Reading substitutions in a nanobody against a response regulator

The target is a response regulator from Flavobacteriaceae: MIKTVLVIEDDLITMYLNKMVLESSSFCDNIVEATNGEEALSYFENIEKGDIPMDNLPEVILLDLNMPVMDGWEFFETYLQKFPEFAKKTKIFILSSSTNHEDQERVQKDPNIAAFLSKPLDEEVHFNIINSSFNKQ

The starting nanobody, numbered sequentially along its chain: EVQLVESGGGLVQPGGSLRLSCAASGRTSDIYVMGWFRQAPGQEREFVALILWSDGSTDYSDSAKGRFTISRDNAKNTVYLQMNSLKPEDTGVYFCAAKLNLAGSKSYWGQGTQVTVSS

This is the structural model for those sequences.
């Protein structure tokens, strides 16, 4: 059972639809929202400072690529650089509608990305992929 | 493209009722979901209610459950928000939003209608 999922998504309807899918399936105990990369980084900074308990470290990150302020790739690179110990305990999934071949190739080549998930979030397809990533230990 | 026009906001006493309307025009045949968000001054937009176009299923925020009802009229491409037992904390600008069933599509927003609950 996954405890905490961080959803990084700037579109408010999409964010709510993602939450509905996660909640209706009881996929996790807690859903954390960030509407851009900076908000997401702040969550991890607050864990590092002790303002948020370490037990609430996200086990899964669902990361959108196209976002204002700080886009998904900027968040990804900054997160790995600033929080390498957290990154060892989290699995990052790209959740995007991008058909850009460069994005898809980058995902396949980067060992820090668990998988590419095409929007919209799908209980039957995507949860099997995510759960399988934890069972392959 | 989709255009959204809200109406029905206004000033109402606590305990009162308002009915908001949102008329959609343009590429309305591709609408997948419509909903309502609200924003108080100095705060972020927060979810109020939504309705899925495929089966009419609805969902509500905790603050809206039991007091607000979202509904639709497919012939008019219109969604409604019936707001009962209004409280001062319901004050804000209410925005209609829609999302199309197209890959990569953005959400569409209306300009908002002001709801003020004050004695």

All structures here are computed, and every effect on binding is a prediction drawn from them, not a measurement.

Would L52R, K106R and S107L be expected to hurt how this binder sticks to the target?

Result: Yes, they are predicted to hurt badly. The mutant has no reliable pose. Binder L52 and K106 only graze the target, but S107 in CDR3 hydrogen-bonds to target D11 and packs against I13. Leucine has no hydroxyl to offer D11, a possible cause.

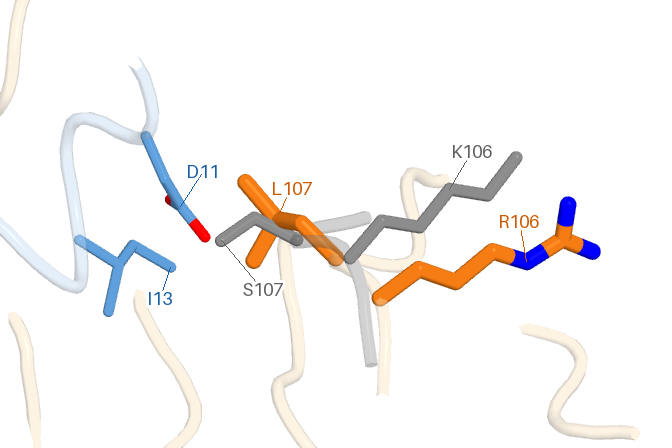
S107L and K106R near target D11 and I13, with old side chains gray, new ones orange and target residues blue. Each close-up shows one of several predicted models, with close polar atoms joined by dashes; the discussion ignores those that don't recur across predictions.

Are D30S and L102A likely to make the binder stickier toward the target?

Result: Yes, it is predicted to be stickier. Binder position 30 in CDR1 makes no lasting contact either way. In CDR3, L102 had none, whereas A102 rests against target P120. The smaller side chain may let the loop settle closer, though neither substitution is tested alone. Both enter the baseline.

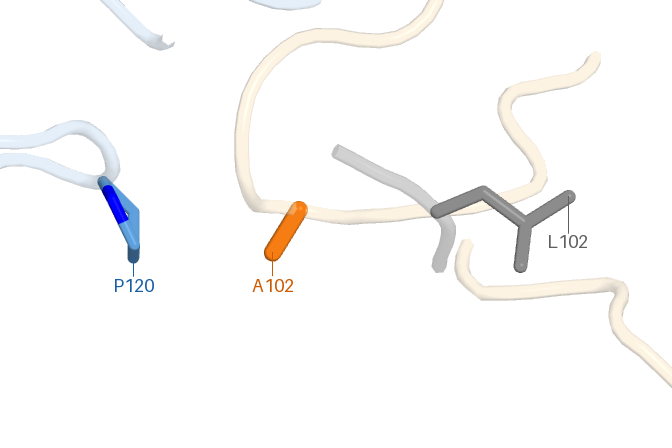
L102A beside target P120, with the old binder laid onto the new pose.

Does the A102L, A103S, S107N mutant lose predicted affinity for the target?

Result: Yes, much of it is predicted to be lost. No convincing complex forms. The substitutions reverse the alanine that meets target P120, add polarity near K119 and replace the serine bonded to D11, so the blame cannot be assigned.

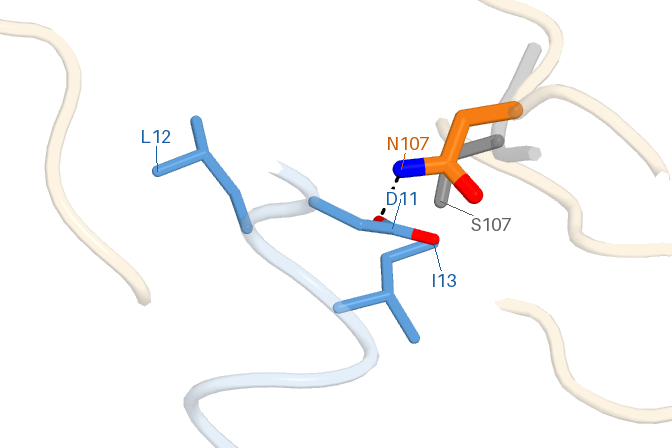
S107N near target D11, L12 and I13.

Could L52D, A98G and K99R give the binder a tighter modelled hold?

Result: No, a far looser hold is predicted. In CDR3, binder R99 keeps the lysine's salt bridge to target D11, hydrogen bond to T14 and packing on I13, but sits near the likewise positive K119. D52 loses a faint contact with target L17, and G98 still just brushes I13. Charge repulsion and a floppier loop are plausible costs.

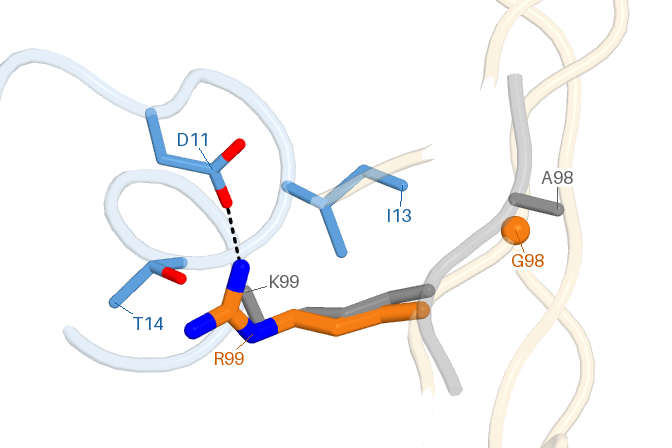
K99R and A98G near target D11, I13 and T14.

Would D59Q, A97K and A103Y hurt predicted binding?

Result: Yes, the expected harm is severe. The mutant cannot be placed with confidence. In the baseline, binder D59 hydrogen-bonds to target Y16, A97 packs against I13, and A103 skims K119 and P120. A charged lysine probably suits the greasy I13 poorly, and tyrosine may crowd the target's loops.

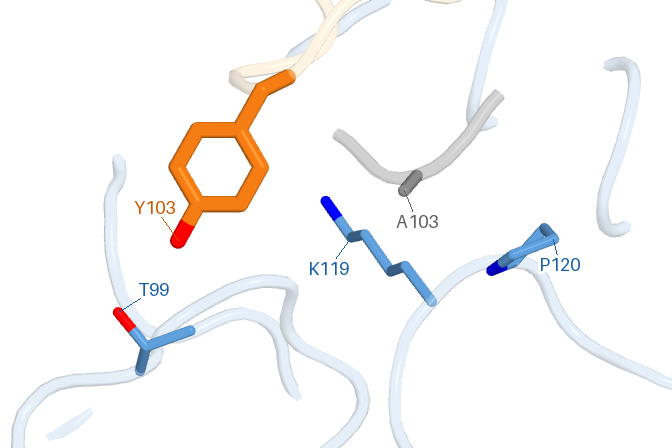
A103Y near target T99, K119 and P120, with the mutant laid onto the earlier design's pose.

Are L50I, D59S and S107N likely to make the binder stickier?

Result: No, predicted binding is about unchanged. In CDR2, binder I50 extends the leucine's contact with target Y16 to L17 and M20, while S59 gives up the hydrogen bond and packing with Y16. N107 keeps a hydrogen bond to D11, so asparagine can be accommodated there. Binder Y32, V33 and L52 gain packing, but K99 loses its bond to target T14. Gains and losses may cancel, and the baseline stays.

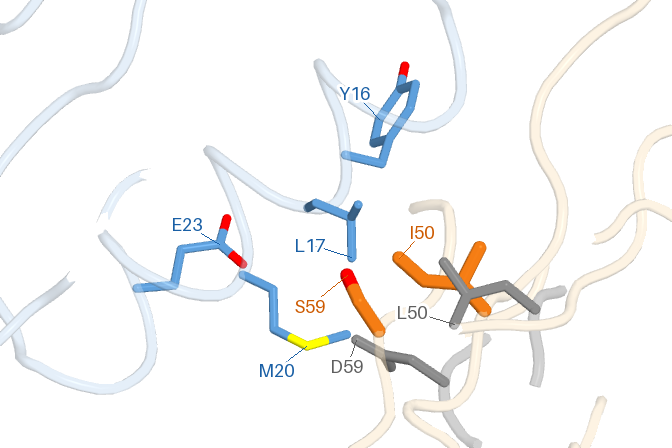
L50I and D59S near target Y16, L17, M20 and E23.

Does the Y32E, L52G, D59W mutant lose predicted affinity?

Result: Yes, a clear loss is predicted. Binder positions 32 and 52 give up their light contact with target L17. W59 lies against M20 but lacks the aspartate's hold on Y16, and binder A102 leaves P120. One new hydrophobic contact apparently cannot cover these losses.

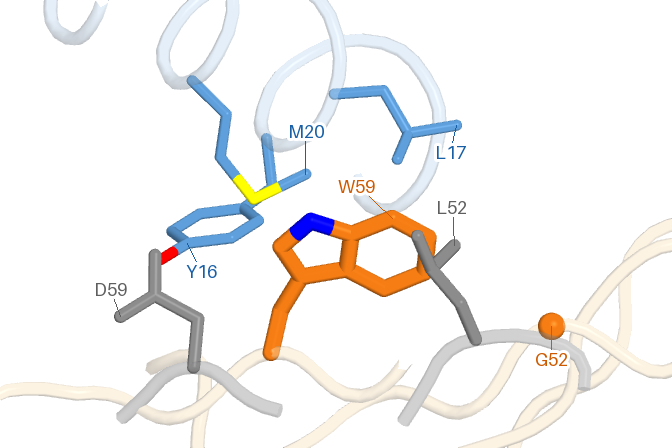
D59W and L52G near target Y16, L17 and M20.

Could L50P, A103Y and G104S tighten the modelled hold?

Result: No, the predicted hold is much looser. No dependable pose emerges. Proline replaces the binder leucine lying against target Y16 and may distort its strand. The other substitutions add bulk where CDR3 passes target S97 and K119.

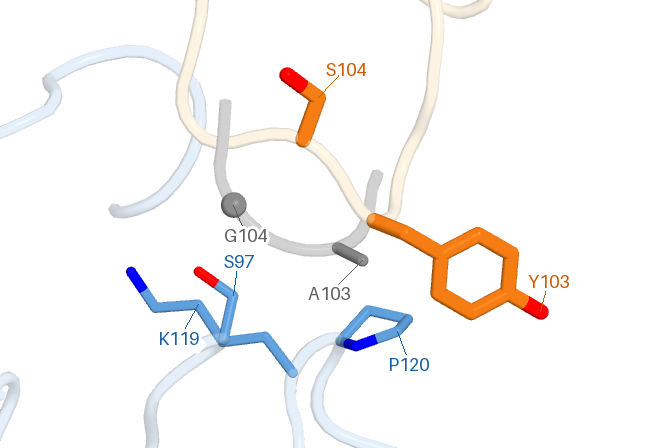
A103Y and G104S near target S97, K119 and P120.

Would M34V, N101S and G104A hurt predicted binding?

Result: No, they should help, according to the prediction. Binder positions 34 and 101 have no stable target contact before or after. Position 104 trades a faint touch on target S97 and K119 for one on T14. These contacts do not explain the gain, though alanine might steady CDR3. All three join the baseline.

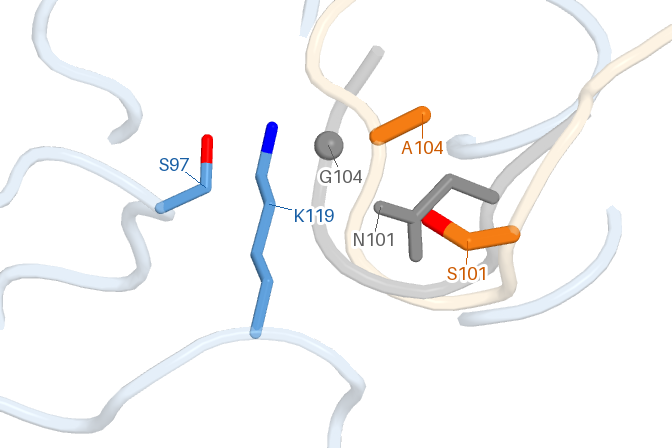
G104A and N101S near target S97 and K119.

Are A97W, A103Q and S107W likely to make the binder stickier?

Result: No, it is predicted to be far less sticky. The model finds no trustworthy pose. Binder A97 packs against target I13, A103 now packs against K119, and S107 bonds to D11. Larger side chains at these close contacts probably do not fit.

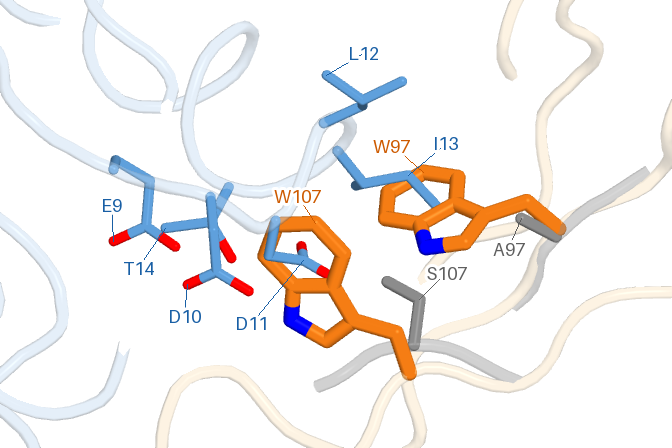
S107W and A97W near target D11, L12, I13 and T14, with the mutant laid onto the earlier design's pose.

Does the A97M, K99N, A103Q mutant lose predicted affinity?

Result: Yes, the computed loss is large. Its placement is uncertain. Asparagine has neither the charge that binder K99 offers target D11 nor its long hydrocarbon stem for I13. Methionine at binder 97 adds no charge, so size may be a problem there too.

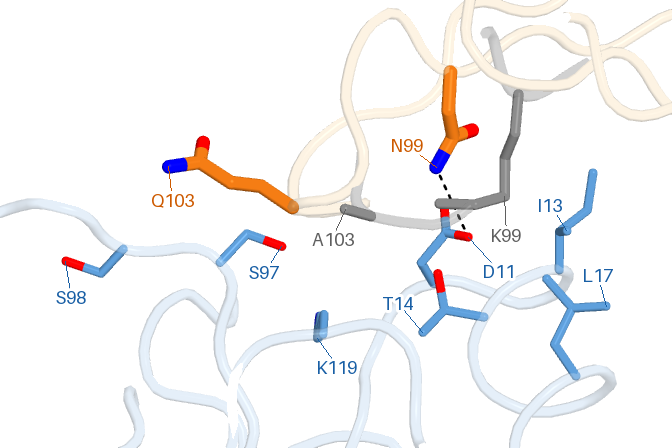
K99N and A103Q near target D11, I13, T14, S97 and K119.

Could K99R and A103T tighten the modelled hold?

Result: No, a looser hold is predicted. Binder R99 retains the links to target D11, I13 and T14. T103 swaps packing against K119 for a backbone hydrogen bond to target S97, and binder V33 gains contact with I13. The contacts give no clear reason for the decline.

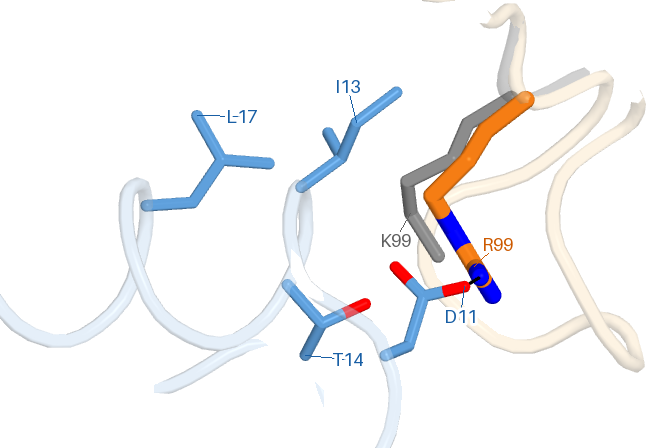
K99R near target D11, I13, T14 and L17.

Would Y32K and G35D hurt predicted binding?

Result: Yes, they are predicted to hurt greatly. No credible pose is found. These CDR1 positions of the binder lie at the edge of target L17 and I13, respectively. Charges are probably unwelcome beside those hydrophobic residues, and aspartate needs room that glycine does not.

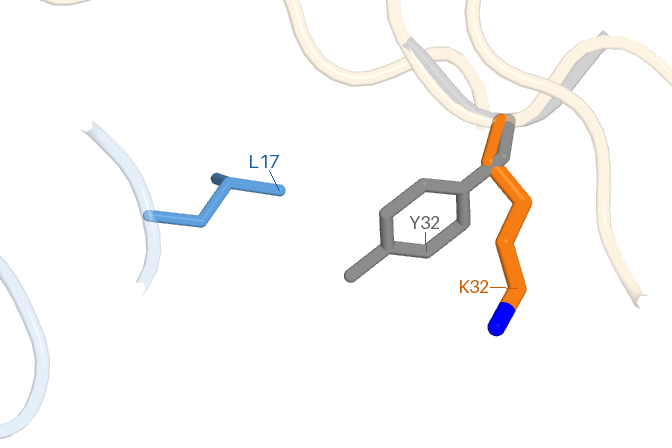
Y32K near target L17, with the mutant laid onto the earlier design's pose.

Are S105E and S107D likely to make the binder stickier?

Result: No, it is expected to be less sticky. Binder E105 gains packing against target S97, but D107 replaces the hydrogen bonds to D11 with two negative charges close together. Binder A97 and W109 also lose target I13 and L12. Repulsion may be loosening this region.

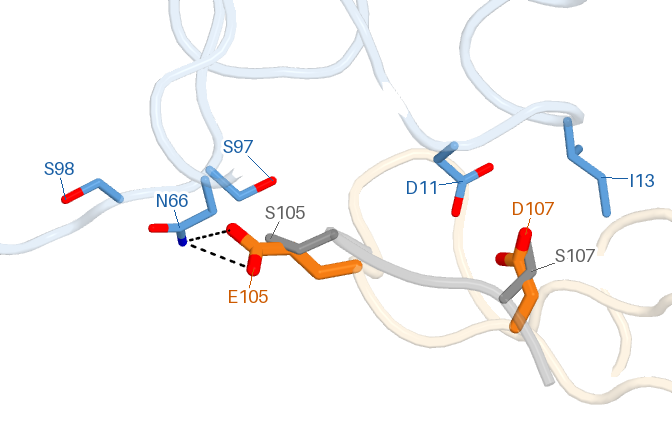
S105E and S107D near target D11, I13 and S97.

Does the S105L, S107G mutant lose predicted affinity?

Result: Yes, a steep loss is predicted. The binder has no well-defined pose. Glycine removes the hydroxyl that binder S107 offers target D11, while leucine brings a greasy group near the acidic E9 and D11. Either could be responsible.

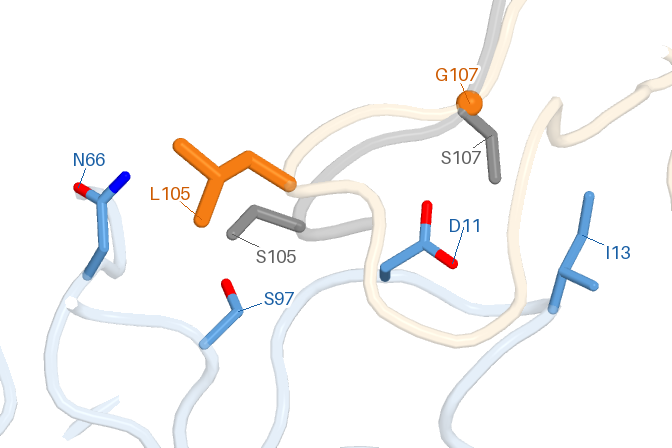
S105L and S107G near target D11, I13 and S97.

Could L52F, D55S and K99L tighten the modelled hold?

Result: Yes, a tighter hold is predicted. Binder F52 packs against target L17 and M20, where L52 had no lasting contact in the baseline. Position 55 stays clear of the target. L99 keeps I13 while giving up the bonds to D11 and T14, and binder V33 also settles against I13. Better hydrophobic coverage plausibly outweighs the lost salt bridge, though the credit cannot be divided. All three enter the baseline.

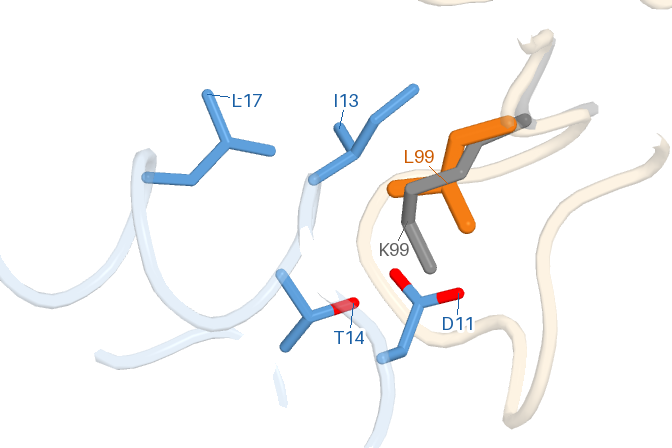
K99L near target D11, I13, T14 and L17.

Would V33I, L50M and A98W hurt predicted binding?

Result: Yes, they are predicted to hurt. Binder I33 adds target L17 to its I13 contact, M50 stays on Y16, and W98 hardly reaches I13, like the alanine before it. Elsewhere, binder D59 loses target M20 and A103 loses K119. The added bulk may shift the fit.

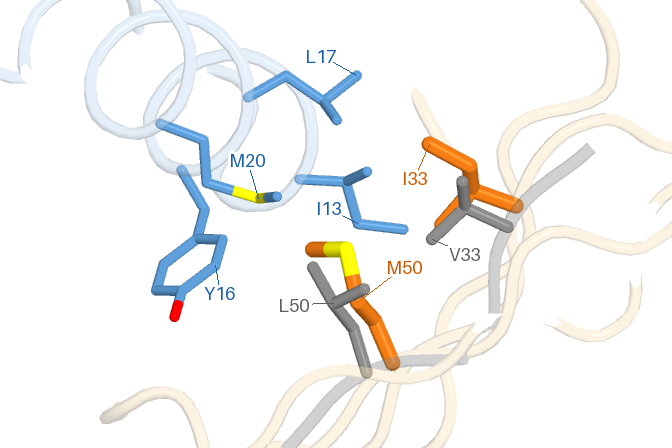
L50M and V33I near target I13, Y16, L17 and M20.

Are L99P, A102S and S107G likely to make the binder stickier?

Result: No, it is predicted to be much less sticky. Binder P99 only grazes target I13, S102 leaves P120, and G107 keeps just the backbone bond to D11. Binder V33 moves from I13 to L17, and A103 loses K119. New salt bridges from binder K106 to target E9 and D10 apparently cannot make up for the lost fit.

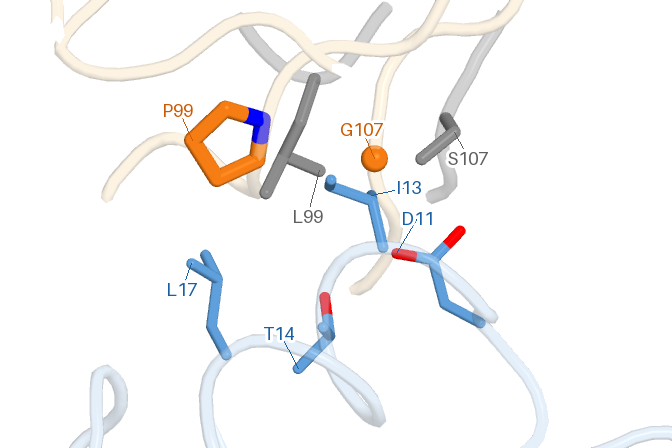
L99P and S107G near target D11, I13, T14 and L17.

The best design carries D30S, M34V, L52F, D55S, K99L, N101S, L102A and G104A. It has a confidently modelled interface and is predicted to bind far better than the start.

Its sequence: EVQLVESGGGLVQPGGSLRLSCAASGRTSSIYVVGWFRQAPGQEREFVALIFWSSGSTDYSDSAKGRFTISRDNAKNTVYLQMNSLKPEDTGVYFCAALLSAAASKSYWGQGTQVTVSS

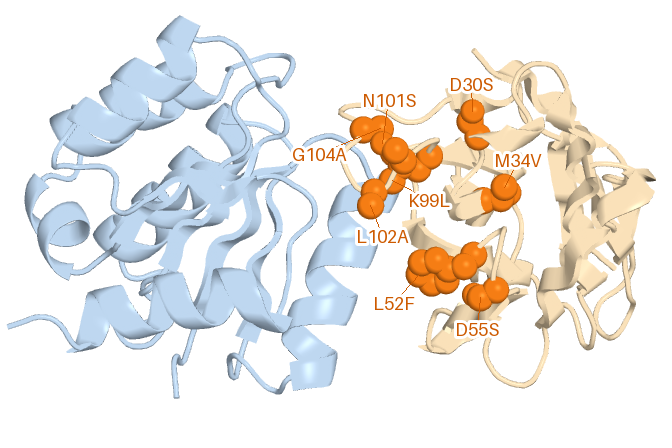
The whole final complex, with the target pale blue, the binder pale orange and side chains that differ from the start as orange spheres.

The predictions favor a close hydrophobic fit over the target's helical L12, I13, Y16, L17 and M20. Binder F37, R45 and W109 cover L12, while V33, F37, A97 and L99 surround I13. F47 and L50 meet Y16, and an aromatic residue at 52 reaches L17 and M20. At 99, leucine appears to serve without a salt bridge.

The favored polar contacts are binder S107 with target D11 and binder D59 with target Y16, although a mutant replacing both breaks even. Small alanines suit binder 102 and 103, against the target loops bearing S97, K119 and P120.

Since the substitutions come in groups, the cautions are inferences. The predictions disfavor bulk at binder 97, 103 and 107, an acid or glycine at 107, arginine at 99, proline at 50 or 99, and new charges beside the target's hydrophobic patch.